Side-chain preferences of a nanobody against dihydrolipoamide acyltransferase

The site on this dihydrolipoamide acyltransferase from Bacteroidia poses a problem of mixed chemistry. Nonpolar side chains from a strand and the C-terminal helix lie beside acidic ones, so a binder has to cover a greasy surface without cutting charged groups off from water or a polar partner. The binder here is a nanobody of 116 residues. All structures and binding outcomes below come from computation, and none has been measured.

Target sequence: MALKEGLTATQEMIVGEQNTAKYHGSGKLDVYATPAMVAFMEGTAVACIDADLEEGMDSVGIQIDTKHIKASKLGAKITCTAKLVKVDGKKLSFEIEASDEDGQIGSAFHVRYIIDPVKFMSRL

Starting nanobody: QLQLVESGGGLVQAGGSLRLSCTASGSSDFIGWFRQGPGKEREFVAVIIVLNGRPYYVDSVKGRFTISRDNAKNTLYLQMNSLKSEDTAVYYCAAVIMEGGERFYWGKGTRVTVSS

Here is the predicted structure of the unmutated complex.
Amino acid sequence: MALKEGLTATQEMIVGEQNTAKYHGSGKLDVYATPAMVAFMEGTAVACIDADLEEGMDSVGIQIDTKHIKASKLGAKITCTAKLVKVDGKKLSFEIEASDEDGQIGSAFHVRYIIDPVKFMSRL
Amino acid sequence: QLQLVESGGGLVQAGGSLRLSCTASGSSDFIGWFRQGPGKEREFVAVIIVLNGRPYYVDSVKGRFTISRDNAKNTLYLQMNSLKSEDTAVYYCAAVIMEGGERFYWGKGTRVTVSS
């Protein structure tokens, strides 16, 4: 299989206590924390391309430009979809959308770079 | 500032096993192990890509060393089996944060001595 523009992945999670603003120290409310949403978005982009990467290759995120526009309560179901919208050599661009049961809660533009992890770490 | 504290080093006979631990004070994109043997340059040993949990190893340790991570405790482990004298080194926990460029963080190291 090869990386192609148009690849998508969708993942779901339930907002647990570990995913709230209260847990992250960014507020007192049991609502879905922005950093938890960003991590979920990035993980969904990784899932989008995982089966199509060459053996021994992985990716690193180099940019994520995120909007978090609605709060979601503890116990909310979050759905996240990532779409690979551009393949430029080793540079991959994604459009990402997250929603709860009431509609869209956030979006992101995300850029990842394909790497050889052993070679990358060995030059350090 | 990310802080990394290693433990578990010691003296072990060739063919033996040892488990190293590294406790991290925060998150990173990569976390792993380097080592520096007597009179040698520091070299890469193993890494985990934090986001997907995937491990990668230098060829000389594949099949003998296992890197793993306990996310709840923010602790990295290196299980070292079938140790050889050439594994004698100071082992360093290291982390990389990619935000705005590569930022490297290092522990103080833990010594492993493999005797014949």

Residues are numbered sequentially along each chain, not by an antibody scheme. Every mutation is made in the binder, on the running best, which is initially the starting nanobody.

In round 1, the binder carrying Y56I is predicted to bind worse than the running best. The tyrosine hydrogen-bonds to target D58 and rests against target D58, P117 and V118, whereas the isoleucine variant has no reliable placement. Isoleucine lacks both the ring and the hydroxyl, and either loss could matter. Y56 stays.

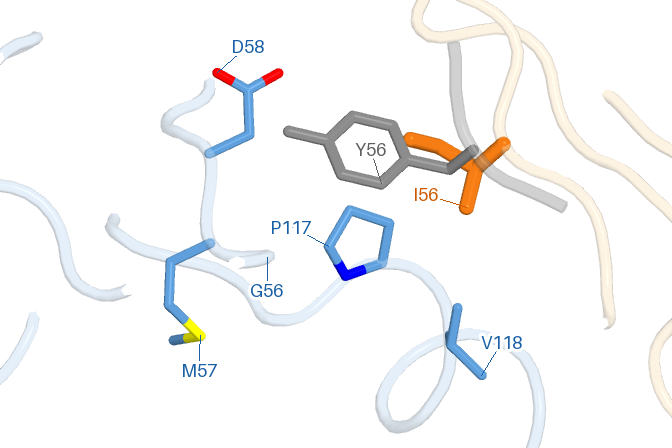
Y56I is shown near target D58, P117 and V118, with the old side chain in gray, the new one in orange and target residues in blue. Only one of the repeated predictions is pictured each time, with dashes for its possible hydrogen bonds; a bond that most other predictions lack is treated as absent in the text.

In round 2, the F104E variant is predicted to perform far better against the target than the running best. Both side chains lie against target L124, and binder F44 gains a contact with target S122. So modest a change in contacts does not explain so large a gain. F104E is carried forward.

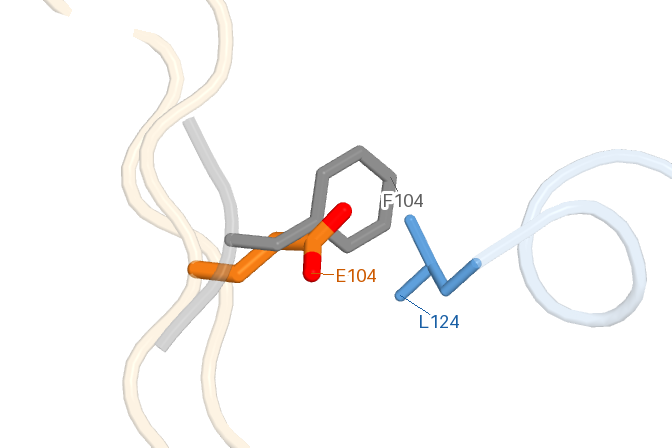
F104E is shown beside target L124.

In round 3, the V47Y variant is expected to engage the target far less strongly than the running best does. The valine sits against target M121, and with tyrosine the complex cannot be modelled with confidence. The space beside that methionine is probably too tight for an aromatic ring. V47 stays.

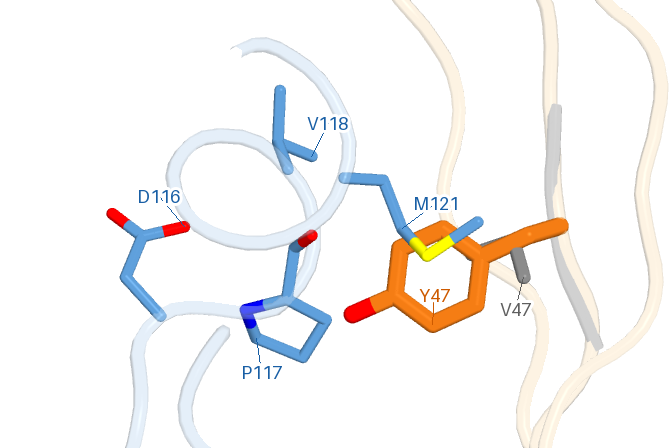
V47Y is overlaid on the earlier design's pose, near target D116, P117, V118 and M121.

With V47M in place in round 4, predicted binding is far weaker than for the running best. Methionine keeps the contact with target M121 and also reaches target P117. Elsewhere, binder Y56 gains target V118, while binder E104 loses target L124. As with tyrosine, a larger side chain may crowd a snug fit, even though it touches more of the target. The mutation is dropped.

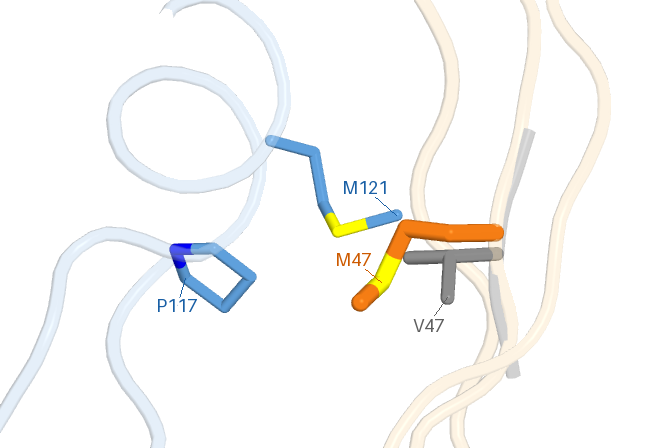
V47M is shown with target P117 and M121.

Carrying E104D in round 5, the binder is predicted to bind like the running best. The shorter aspartate has no stable contact with the target, but binder W106 now meets target L124, which the glutamate had covered. The tryptophan may compensate, or the original contact may be worth little. E104 stays.

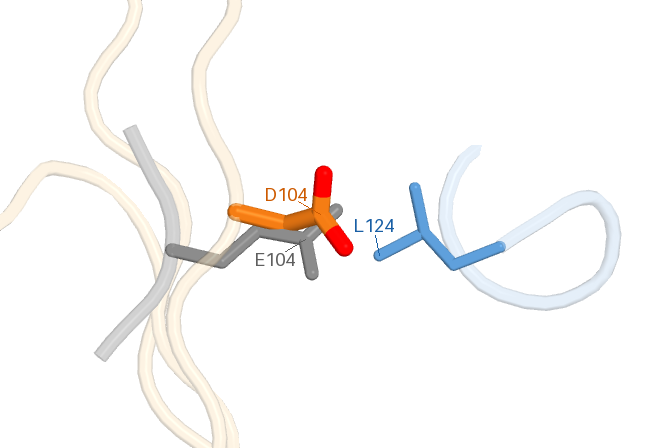
E104D is shown beside target L124.

In round 6, the E104L variant is computed to perform on par with the running best. Leucine touches target L124 as glutamate does, although binder F34 loses its contact with that residue. Since a neutral side chain serves as well as either acid, the gain in round 2 probably owes more to removing phenylalanine than to adding charge. E104 is retained.

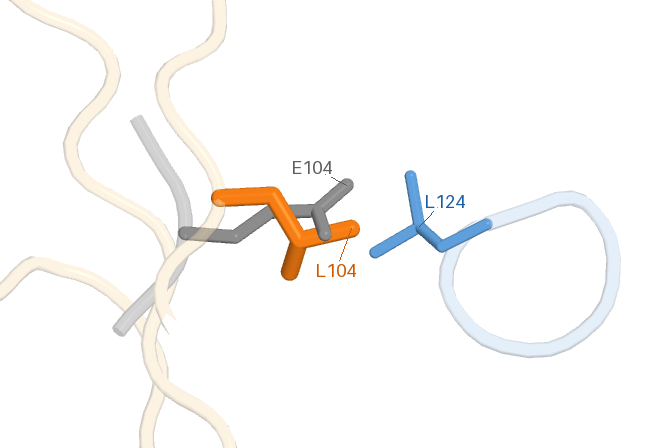
E104L is shown next to target L124.

In round 7, the Y56L variant is predicted to engage the target far less strongly than the running best does. Here the tyrosine lies along target G56, D58 and P117 and hydrogen-bonds to D58, while the leucine variant finds no dependable binding position. Together with isoleucine, this suggests that nonpolar bulk alone cannot replace the tyrosine, which stays.

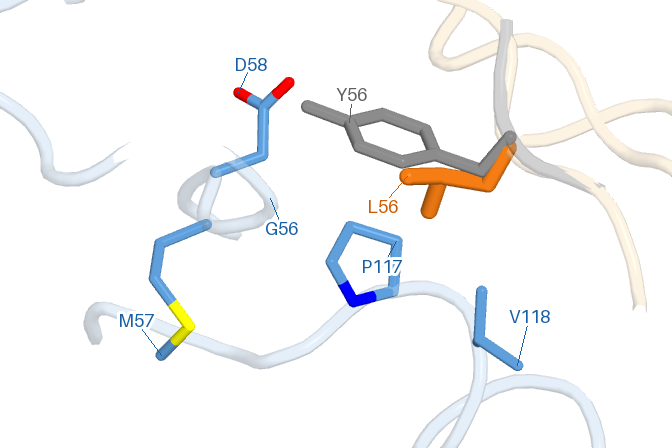
Y56L is overlaid on the earlier design's pose, near target G56, D58 and P117.

With F30Y in place in round 8, modelled binding is far weaker than for the running best. The phenylalanine nestles among target V60, I115, F120 and M121, and the tyrosine variant's placement is uncertain. Tyrosine adds only a hydroxyl, which in these nonpolar surroundings probably lacks room or a hydrogen-bond partner to repay the loss of water. The mutation is dropped.

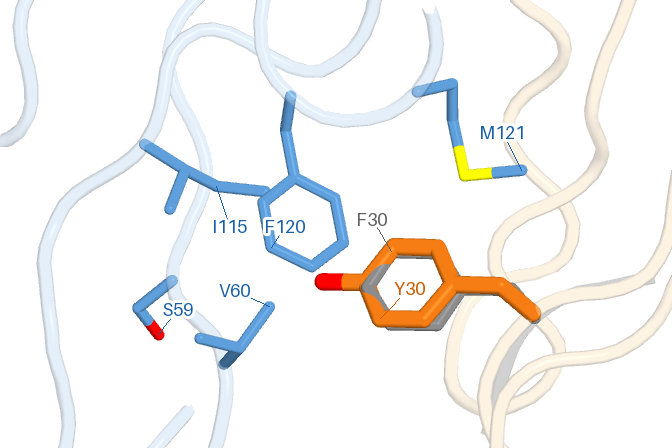
F30Y is shown among target V60, I115, F120 and M121.

Carrying E102R in round 9, the binder is expected to bind like the running best. Reversing the charge removes a salt bridge to target R123, but the arginine settles against target L124, as does binder V96. The new packing may offset the loss, or the bridge may contribute little, as is common for ion pairs open to water. E102 stays.

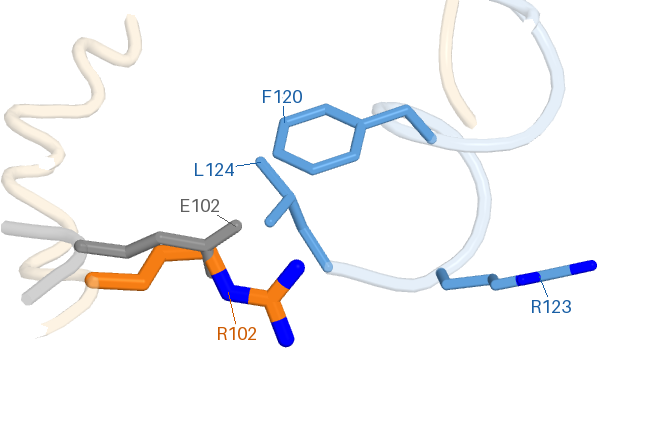
E102R is shown with target F120, R123 and L124.

In round 10, the Y56N variant is predicted to perform far worse than the running best. It gives no trustworthy bound structure to compare with the tyrosine's hold on target G56, D58 and P117. Asparagine can donate a hydrogen bond but is much shorter. The three replacements together suggest that this position needs a broad ring and a far-reaching donor in one side chain. Y56 stays.

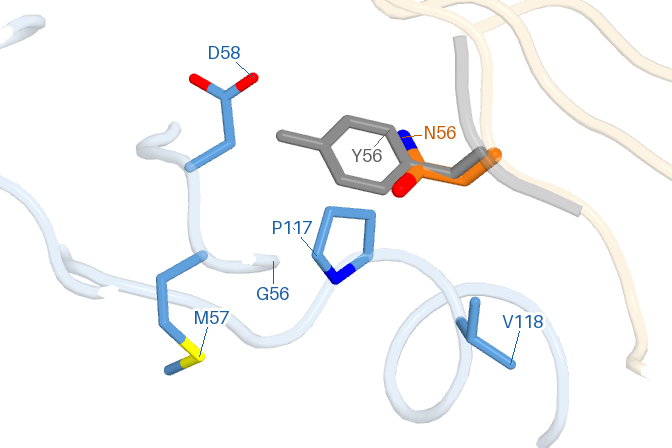
Y56N is shown near target G56, D58 and P117.

In round 11, the V96E variant is computed to engage the target far less strongly than the running best does. The valine touches target M121, whereas the glutamate variant cannot be placed reliably. A likely reason is the cost of stripping water from a carboxylate to press it against a methionine. V96 stays.

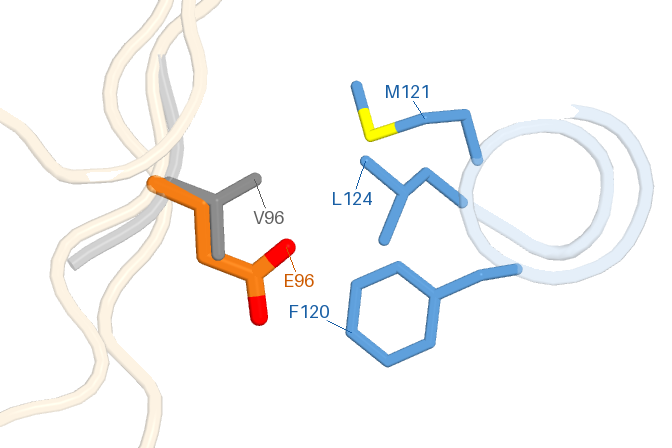
V96E is overlaid on the earlier design's pose, near target F120, M121 and L124.

With L51I in place in round 12, predicted binding is stronger than for the running best. In that design the leucine touches only target E42, while isoleucine spans target E42, G43 and V46, and binder W106 gains target L124. Branching nearer the backbone may seat the side chain better on this helix, although leucine makes the same contacts in the starting nanobody. L51I is carried forward with F104E.

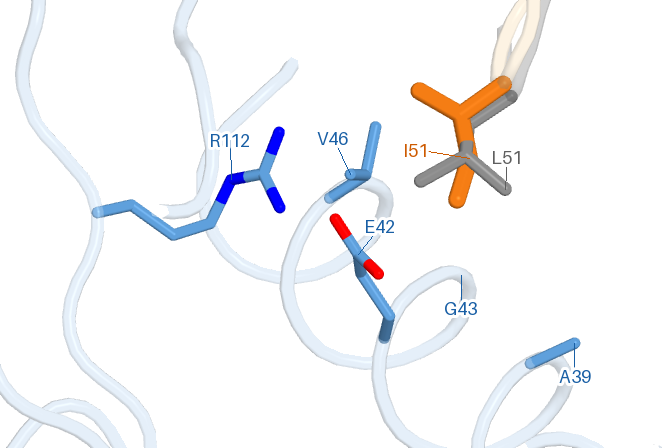
L51I is shown beside target E42, G43 and V46.

Carrying F30L in round 13, the binder is predicted to bind better than the running best. Leucine keeps target V60, F120 and M121 but gives up target I115, and binder E104 slips away from target L124. These losses do not explain the gain. Given the tyrosine result, a smaller, wholly nonpolar side chain may simply fit with less strain. F30L is carried forward too.

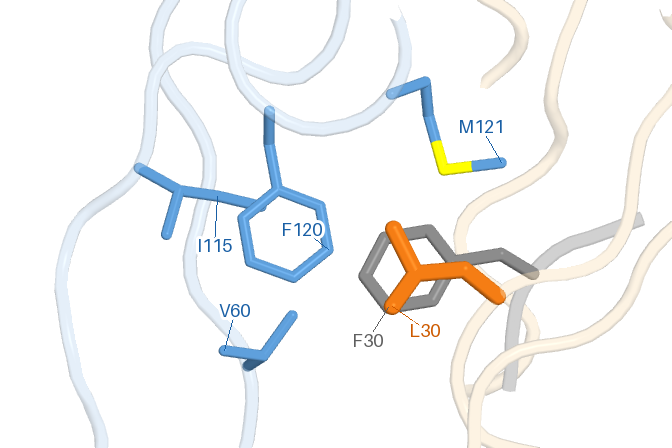
F30L is shown among target V60, I115, F120 and M121.

In round 14, the I49L variant is expected to perform on par with the running best. Both isomers rest on target D58 and P117, so the position of the branch appears to matter less here than at binder position 51. I49 stays.

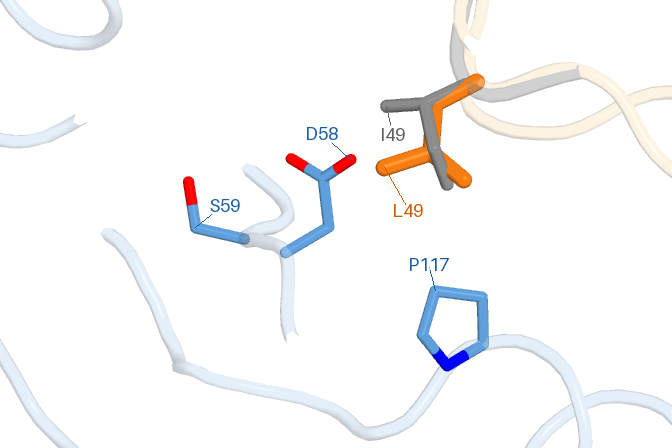
I49L is shown with target D58, S59 and P117.

In round 15, the E104D variant, now made alongside F30L/L51I, is predicted to engage the target about as strongly as the running best does. The glutamate only grazes target L124 in this background, and aspartate makes no lasting contact, so there seems to be little to lose. E104 stays.

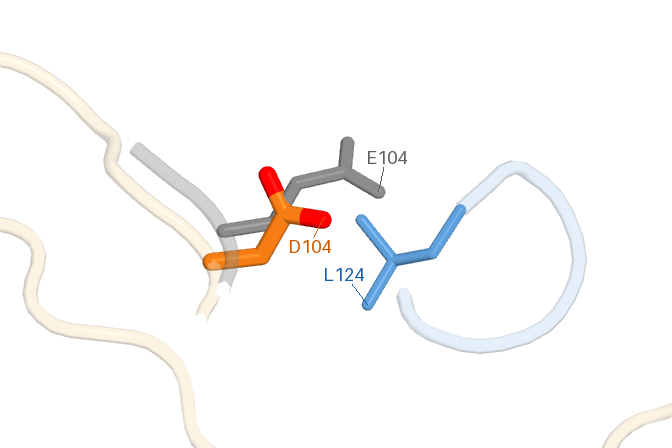
E104D is shown near target L124.

With I51K in place in round 16, computed binding is weaker than for the running best. Lysine still lies against target E42 and adds a salt bridge to it, but loses the isoleucine's contacts with target G43 and V46. The ion pair apparently does not repay the lost packing on the helix. I51 stays.

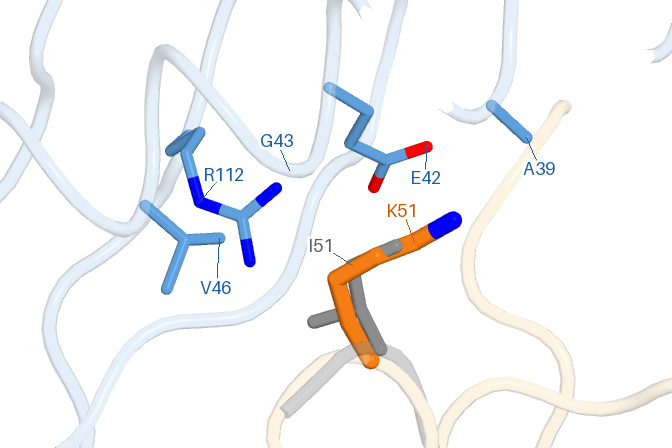
I51K is shown beside target E42, G43 and V46.

The best design overall is F30L/L51I/F104E. It is predicted to bind far better than the starting nanobody, and its interface is modelled with confidence.

Final nanobody: QLQLVESGGGLVQAGGSLRLSCTASGSSDLIGWFRQGPGKEREFVAVIIVINGRPYYVDSVKGRFTISRDNAKNTLYLQMNSLKSEDTAVYYCAAVIMEGGEREYWGKGTRVTVSS

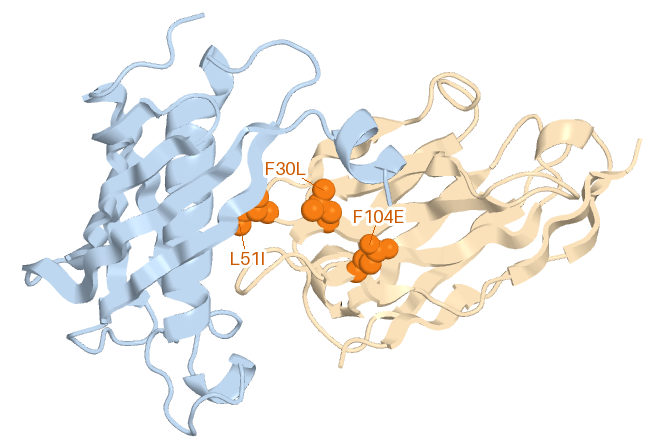
The whole final complex is shown with the target in pale blue, the binder in pale orange and the side chains of F30L/L51I/F104E as orange spheres.

The predictions favor a binder that surrounds target M121 and its neighbors with nonpolar side chains of the right size. That means leucine at binder position 30 and valines at 47 and 96, supported by F34, F44, M98 and W106, whose roles are inferred from contacts alone. At target D58, they favor binder Y56 for both packing and hydrogen bonding, with isoleucine or leucine at position 49. Binder N52 and R54, neither of them varied, add a hydrogen bond to target D58 and salt bridges to target D50 and D58, respectively. Against the target helix bearing E42 and V46, isoleucine is preferred at binder position 51.

Near the target's C-terminus the predictions are more permissive, accepting glutamate or arginine at binder position 102 and glutamate, aspartate or leucine at 104. They disfavor phenylalanine at 104, tyrosine at 30, larger side chains at 47, an acid at 96, lysine at 51, and smaller aliphatic or amide replacements for Y56.